Nanobody mutations against a Paenibacillaceae XRE family transcriptional regulator

Target sequence: MAKRRFVTNIQEVRKERGMTQQEVGQGFRKPVDITMISRWERGVVRPTATNLLELARVLKINPAKLHFVEDRQDSL

Starting nanobody, numbered sequentially like the target: QVQLVETGGGLVQPGGSLRLSCTASGFSSSLSLMTWYRQAPGKQRELVAVINGSGTLTNYTDSVRGRFTISRDNTKNMVYLQMNSLKPEDTAVYYCNVLYSDSWGQGTQVTVSS

In silico complex, binder last:
């Protein structure tokens, strides 16, 4: 089982915007599969900087308001 | 303005349990991540636990993983930290906060000592 590494507010932001995961993925200039949206929302993988900016654009939010918090320490 | 009140601290023996509570007011967004930090004498404040707005994602610093549980009750605007199997190393003032807020409460002292 992959250890959850990040706590994030992506899902809450998406739901606040009334969007489905598919709608978010389709909003990317190169569409992103719903599986990857789900992995970002569950904190399994951190989006790249480029994808984070696109995600913020699609979600209509300042990128600084999308949070990914890893427990500090030695690496989760 | 965010206001934070931490309660539930005290003196407890090693192996004991405490439940910390945090009342947060002055904000209303379920988009906010909530955190617990602690600061032992002479040390920097460190992140202990974090929880997302819906309570579906949590994470912990390694030294407390498996012993501490963060939870929240959005109907009461409360955040909790259940602390089990306490060790002397857990002795600190504990603070809750909204992620990236510069407003801090007074904290609650937890002392684990024989």
């Amino acid at each position: 089982m992959a250890k959850r590494r990040f706590v994030t507010n992506i899902q809450e932001v998406r739901k606040e915007r009334g969007m489905t995961q598919q709608e978010v993925g389709q909003g990317f200039r190169k569409p992103v599969d719903i599986t990857m949206i789900s992995r970002w929302e569950r904190g399994v993988v951190r989006p790249t900087a480029t994808n984070l900016l696109e995600l913020a654009r699609v979600l209509k939010i300042n990128p600084a308001k999308l949070h990914f918090v890893e427990d500090r320490q030695d690496s989760l | 303005q965010v206001q934070l009140v931490e309660t539930g601290g005290g003196l407890v023996q090693p192996g004991g349990s405490l439940r910390l509570s945090c009342t947060a007011s002055g904000f209303s967004s379920s988009l906010s991540l909530m955190t617990w930090y602690r600061q032992a004498p002479g040390k920097q404040r460190e992140l202990v636990a974090v929880i997302n707005g819906s309570g579906t994602l949590t994470n912990y610093t390694d030294s407390v993983r498996g012993r501490f549980t963060i939870s929240r009750d959005n109907t009461k605007n409360m955040v909790y930290l259940q602390m089990n199997s306490l060790k002397p190393e857990d002795t600190a003032v504990y603070y809750c906060n909204v992620l990236y807020s510069d407003s801090w409460g007074q904290g609650t002292q937890v002392t684990v000592s024989s």

All structures and binding effects here were computed, and only experiments could confirm them.

The first trial, p.Leu33Lys + p.Ser54Gly, made the nanobody far less likely to bind, by the model, than the starting design, which served as the reference. Its CDR1 Leu33 had rested against target Val7, His67 and Val69, while CDR2 Ser54 hydrogen-bonded to target Glu12. The variant could not be placed reliably. A charge on that largely nonpolar patch or the missing serine hydroxyl could have been responsible.

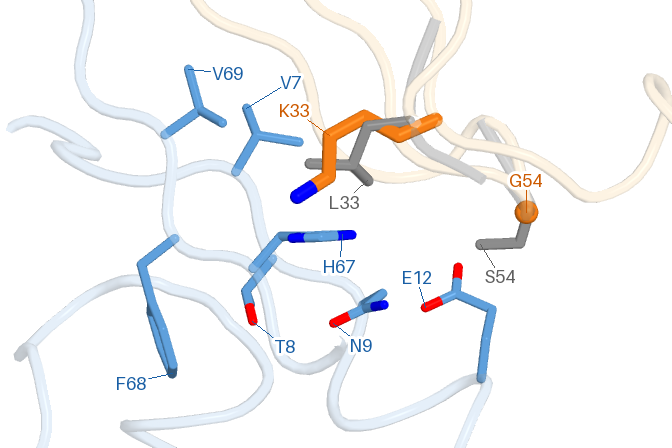
The p.Leu33Lys + p.Ser54Gly variant laid onto the earlier pose near target Val7, Glu12, His67 and Val69, with old side chains gray, new ones orange and target residues blue. Throughout, dashed lines are the polar contacts of just the one model drawn; a bond that most other predictions lack is treated as absent in the text.

With p.Leu31Trp + p.Asn52Asp, the predicted effect was strongly negative. Binder Leu31 had lain against target Glu12 and Val13, its backbone hydrogen-bonded to Asn9, and binder Asn52 had hydrogen-bonded to Glu12. No dependable complex emerged. Tryptophan may have been too bulky, and aspartate would have set one carboxylate against another.

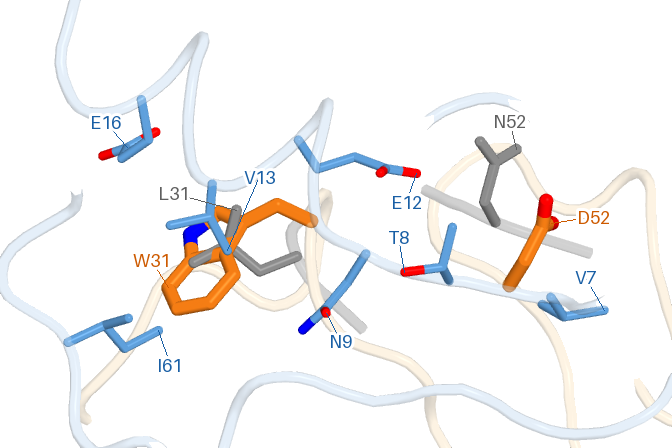
The p.Leu31Trp + p.Asn52Asp mutations near target Asn9, Glu12 and Val13.

Next, p.Leu33Tyr + p.Val50Ile was predicted to impair binding severely. Both original side chains had contacted target Val7 and Val69, and enlarging them left the binding mode uncertain. I suspect this shared patch had little spare room.

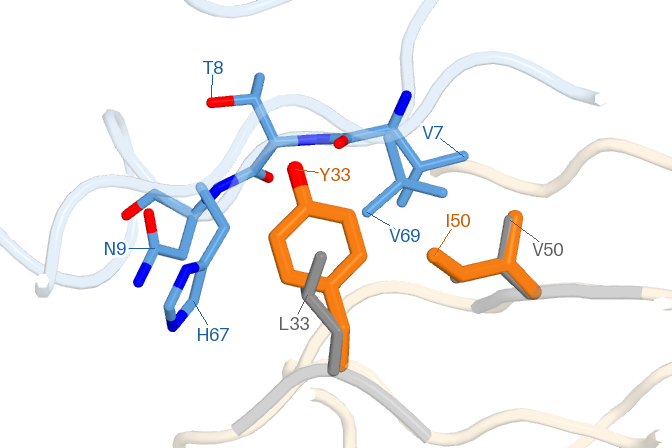
The p.Leu33Tyr + p.Val50Ile variant laid onto the earlier pose by target Val7, His67 and Val69.

The modelled interaction also became much weaker with p.Leu33Trp + p.Ser54Lys + p.Thr56His, which gave no trustworthy arrangement. Binder Thr56 had only grazed target Arg4, so likelier causes were a large ring in place of Leu33 or the loss of the serine that bonded to target Glu12.

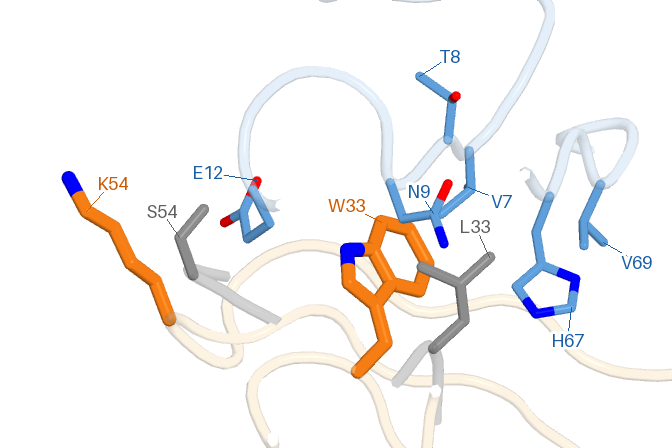
The p.Leu33Trp and p.Ser54Lys mutations near target Val7, Glu12, His67 and Val69.

The combination p.Leu31Val + p.Thr56Ser + p.Leu57Asn was far less likely to bind, by the model. Binder Leu57 had leaned on target Arg4, Val7 and Arg42. Shortening residue 31 and making residue 57 polar plausibly cost nonpolar contact in both places, though the model offered no firm structure to check.

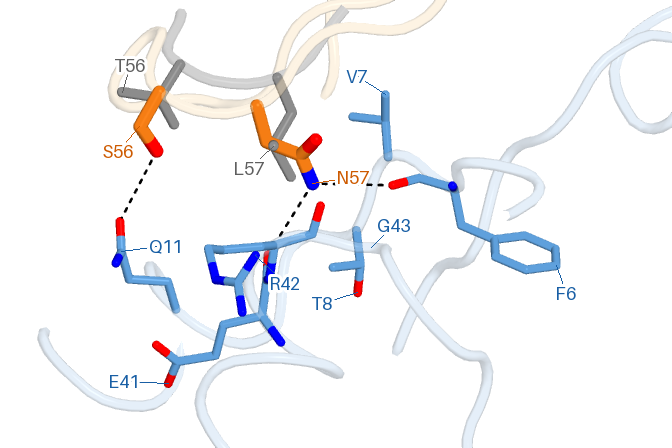
The p.Leu57Asn and p.Thr56Ser mutations near target Val7 and Arg42.

For p.Leu31Ile + p.Thr56Lys, predicted binding was essentially unchanged, and the reference stayed. Ile31 kept the backbone hydrogen bond to target Asn9 and the contacts with Glu12 and Val13, as suited an isomer of leucine. Binder Lys56 came near the like-charged target Lys15, and binder Leu99 lost contact with target Val69, without evident net cost.

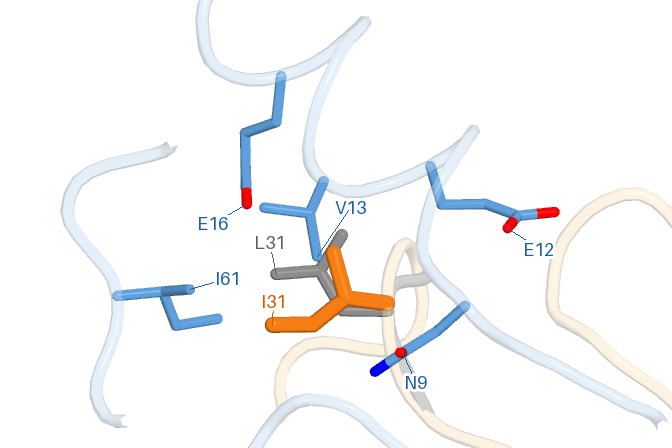
The p.Leu31Ile mutation beside target Asn9, Glu12 and Val13.

The trial of p.Leu31Ile + p.Leu99Phe + p.Tyr100Arg had a positive predicted effect and became the reference. Ile31 again preserved the leucine's contacts. In CDR3, Phe99 retained target His67 and Val69 and also reached Asp74, whereas Arg100 only brushed His67, where the tyrosine had sat firmly, and Leu76. Binder Leu33 gained contact with target Asn9. The broader ring at 99 may have helped, but no mutation was tested alone.

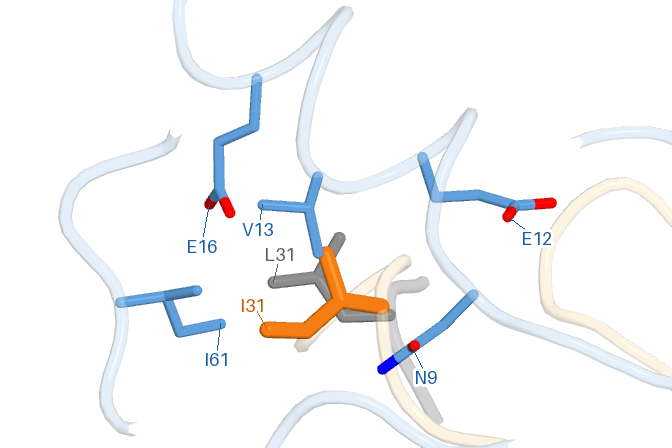
The p.Leu31Ile mutation with target Asn9, Glu12, Val13 and Glu16.

On that background, p.Ile51Val + p.Phe99Tyr strengthened the modelled interaction and was carried forward. Binder residue 51 made only glancing contact with target Val7, before and after. Tyr99 stayed against target His67 and Val69 but gave up Asp74, so the contacts did not explain the gain.

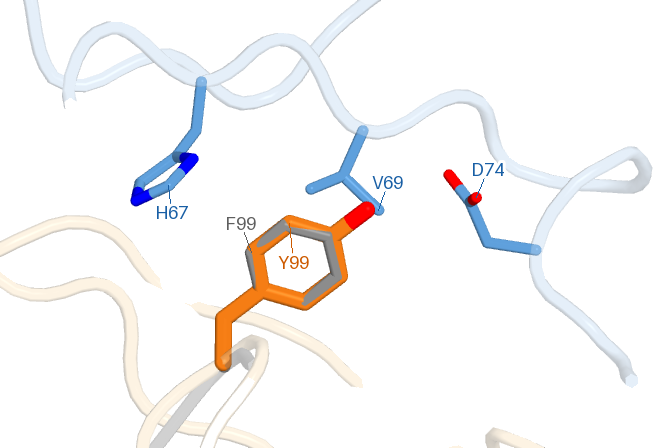
The p.Phe99Tyr mutation beside target His67, Val69 and Asp74.

Introducing p.Tyr99Gly + p.Arg100Gly was predicted to impair binding greatly, and no convincing complex formed. The binder lost both the ring covering target His67 and Val69 and the arginine's light touch on His67. Adjacent glycines may also have loosened CDR3.

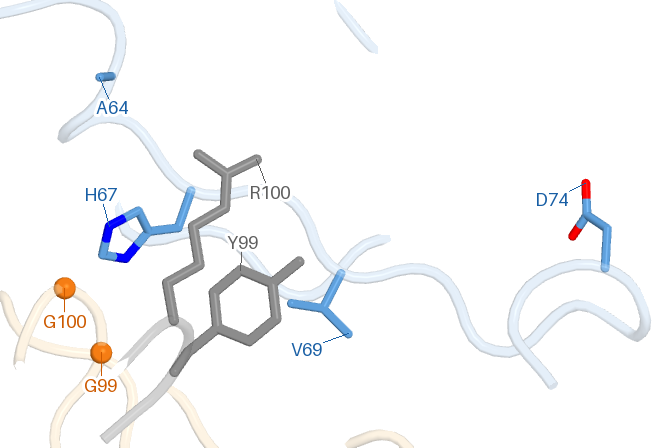
The p.Tyr99Gly + p.Arg100Gly mutations near target His67 and Val69.

The modelled interaction weakened with p.Ser30Glu + p.Thr58Asn + p.Tyr99Leu. Binder residues 30 and 58 still just skimmed target Glu12 and Val7, respectively, and Leu99 kept target His67 and Val69. Leucine may have covered that surface less well than a ring, or the new glutamate may have been repelled by target Glu12.

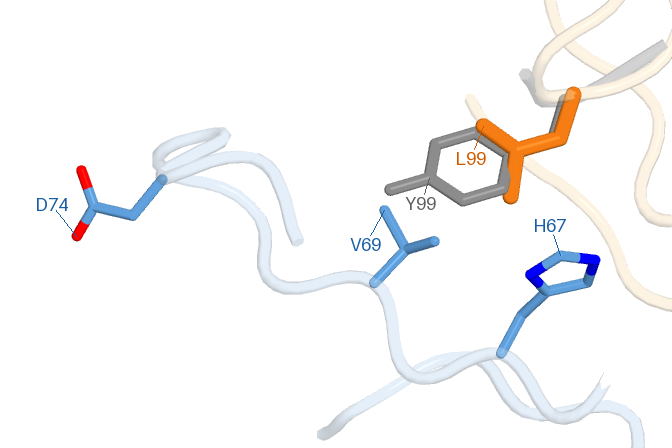
The p.Tyr99Leu mutation beside target His67, Val69 and Asp74.

Alone, p.Ser30Thr made no appreciable difference to predicted binding and was not kept. Threonine added a faint contact with target Glu16 to the existing one with Glu12, consistent with a position at the rim of the interface.

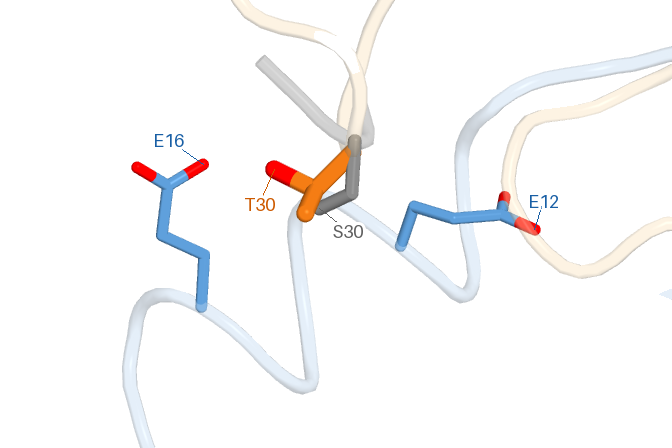
The p.Ser30Thr mutation near target Glu12 and Glu16.

The pair p.Ser30Lys + p.Asn59Leu was about as likely to bind as the reference, by the model, and was set aside. Lys30 formed no salt bridge, remaining at the fringe of target Glu12. Binder Asn59 had hydrogen-bonded to the backbone of target Arg5 and contacted Asp71, while Leu59 lay along Val69, Glu70 and Asp71. That hydrogen bond therefore seemed replaceable.

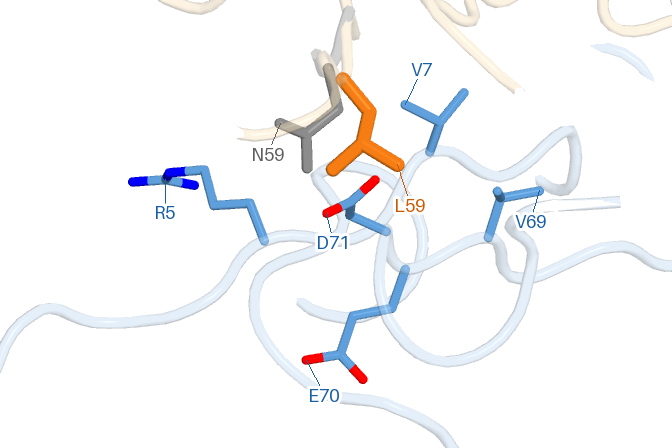
The p.Asn59Leu mutation among target Arg5, Val69, Glu70 and Asp71.

For p.Leu57Pro + p.Tyr99Thr, the predicted effect was heavily negative, with no reliable placement. The mutations removed the leucine lying on target Val7 and Arg42 and the ring lying on His67 and Val69. Proline could have distorted CDR2, and threonine was probably too short to replace tyrosine.

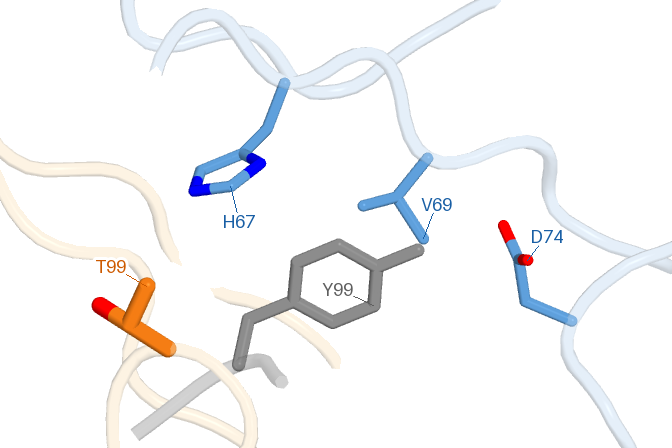
The p.Tyr99Thr mutation, with the variant laid onto the earlier pose by target His67 and Val69.

Then p.Thr58Glu + p.Tyr99Ile was predicted to impair binding. Glu58 stayed marginal to target Val7, and Ile99 still met target His67 and Val69. Like the leucine result, this hinted that an aromatic ring suited position 99 better than an aliphatic chain, although both trials also changed binder Thr58.

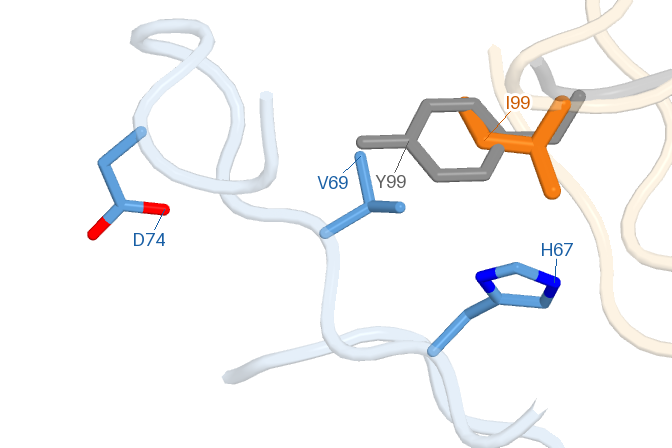
The p.Tyr99Ile mutation beside target His67, Val69 and Asp74.

With p.Ser30Ala + p.Ser54Arg + p.Tyr99Arg, the modelled interaction weakened sharply and the complex became ill defined. Position 30 had tolerated other changes, so suspicion fell on the arginines. One replaced the serine bonded to target Glu12, and the other brought a charge to the site against target His67 and Val69.

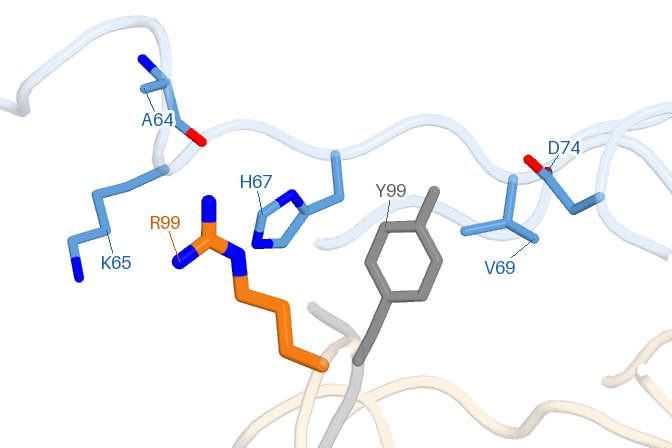
The p.Tyr99Arg mutation, with the variant laid onto the earlier pose near target Lys65, His67, Val69 and Asp74.

The single mutation p.Asn59Gly was predicted to improve binding and became the reference. Glycine gave up the hydrogen bond to target Arg5 and only skirted Val7 and Asp71, but the nanobody shifted. Binder Leu33 gained target Thr8, and framework Arg65 hydrogen-bonded to the backbone of target Arg72, although binder Asp62 came near the like-charged target Asp74. Removing the side chain probably let the neighboring surfaces settle together.

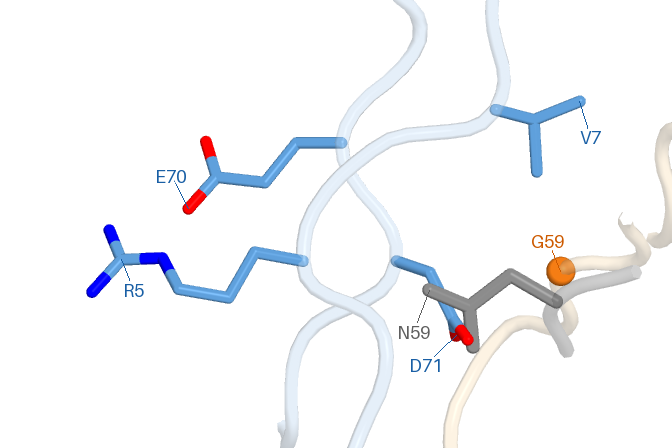
The p.Asn59Gly mutation near target Arg5, Val7, Glu70 and Asp71.

This last reference, p.Leu31Ile + p.Ile51Val + p.Asn59Gly + p.Leu99Tyr + p.Tyr100Arg, was the best overall. It had a confidently modelled interface and was predicted to be far more likely to bind than the starting nanobody.

Final sequence: QVQLVETGGGLVQPGGSLRLSCTASGFSSSISLMTWYRQAPGKQRELVAVVNGSGTLTGYTDSVRGRFTISRDNTKNMVYLQMNSLKPEDTAVYYCNVYRSDSWGQGTQVTVSS

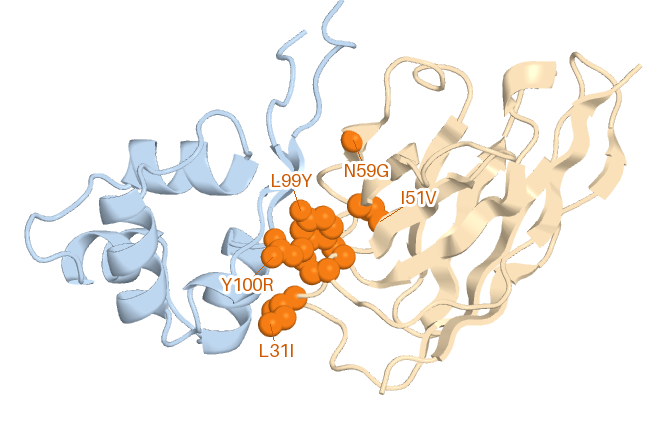
The final complex, with the target pale blue, the binder pale orange and the side chains that differ from the start as orange spheres.

Taken together, the predictions favored moderately sized nonpolar side chains over target Val7, His67 and Val69, supplied by binder Leu33, Val50 and Leu57, with an aromatic residue at 99. Around target Glu12 they favored leucine or isoleucine at binder position 31 and the neutral hydrogen-bond donors Asn52 and Ser54. Glycine was preferred at 59, where it accompanied a framework fit in which the binder's Tyr60 backbone hydrogen-bonded to target Asp71, Arg65 formed a salt bridge with that aspartate, and Asp62 bonded to the target Asp74 backbone. Binder positions 30 and 56 appeared more forgiving.

The predictions disfavored variants with bulk or charge at 33, tryptophan or valine at 31, an acid at 52, and replacements of Ser54 or Leu57, as well as those with a tiny or charged residue at 99. Each of these came with other mutations, so the individual penalties remained inferences.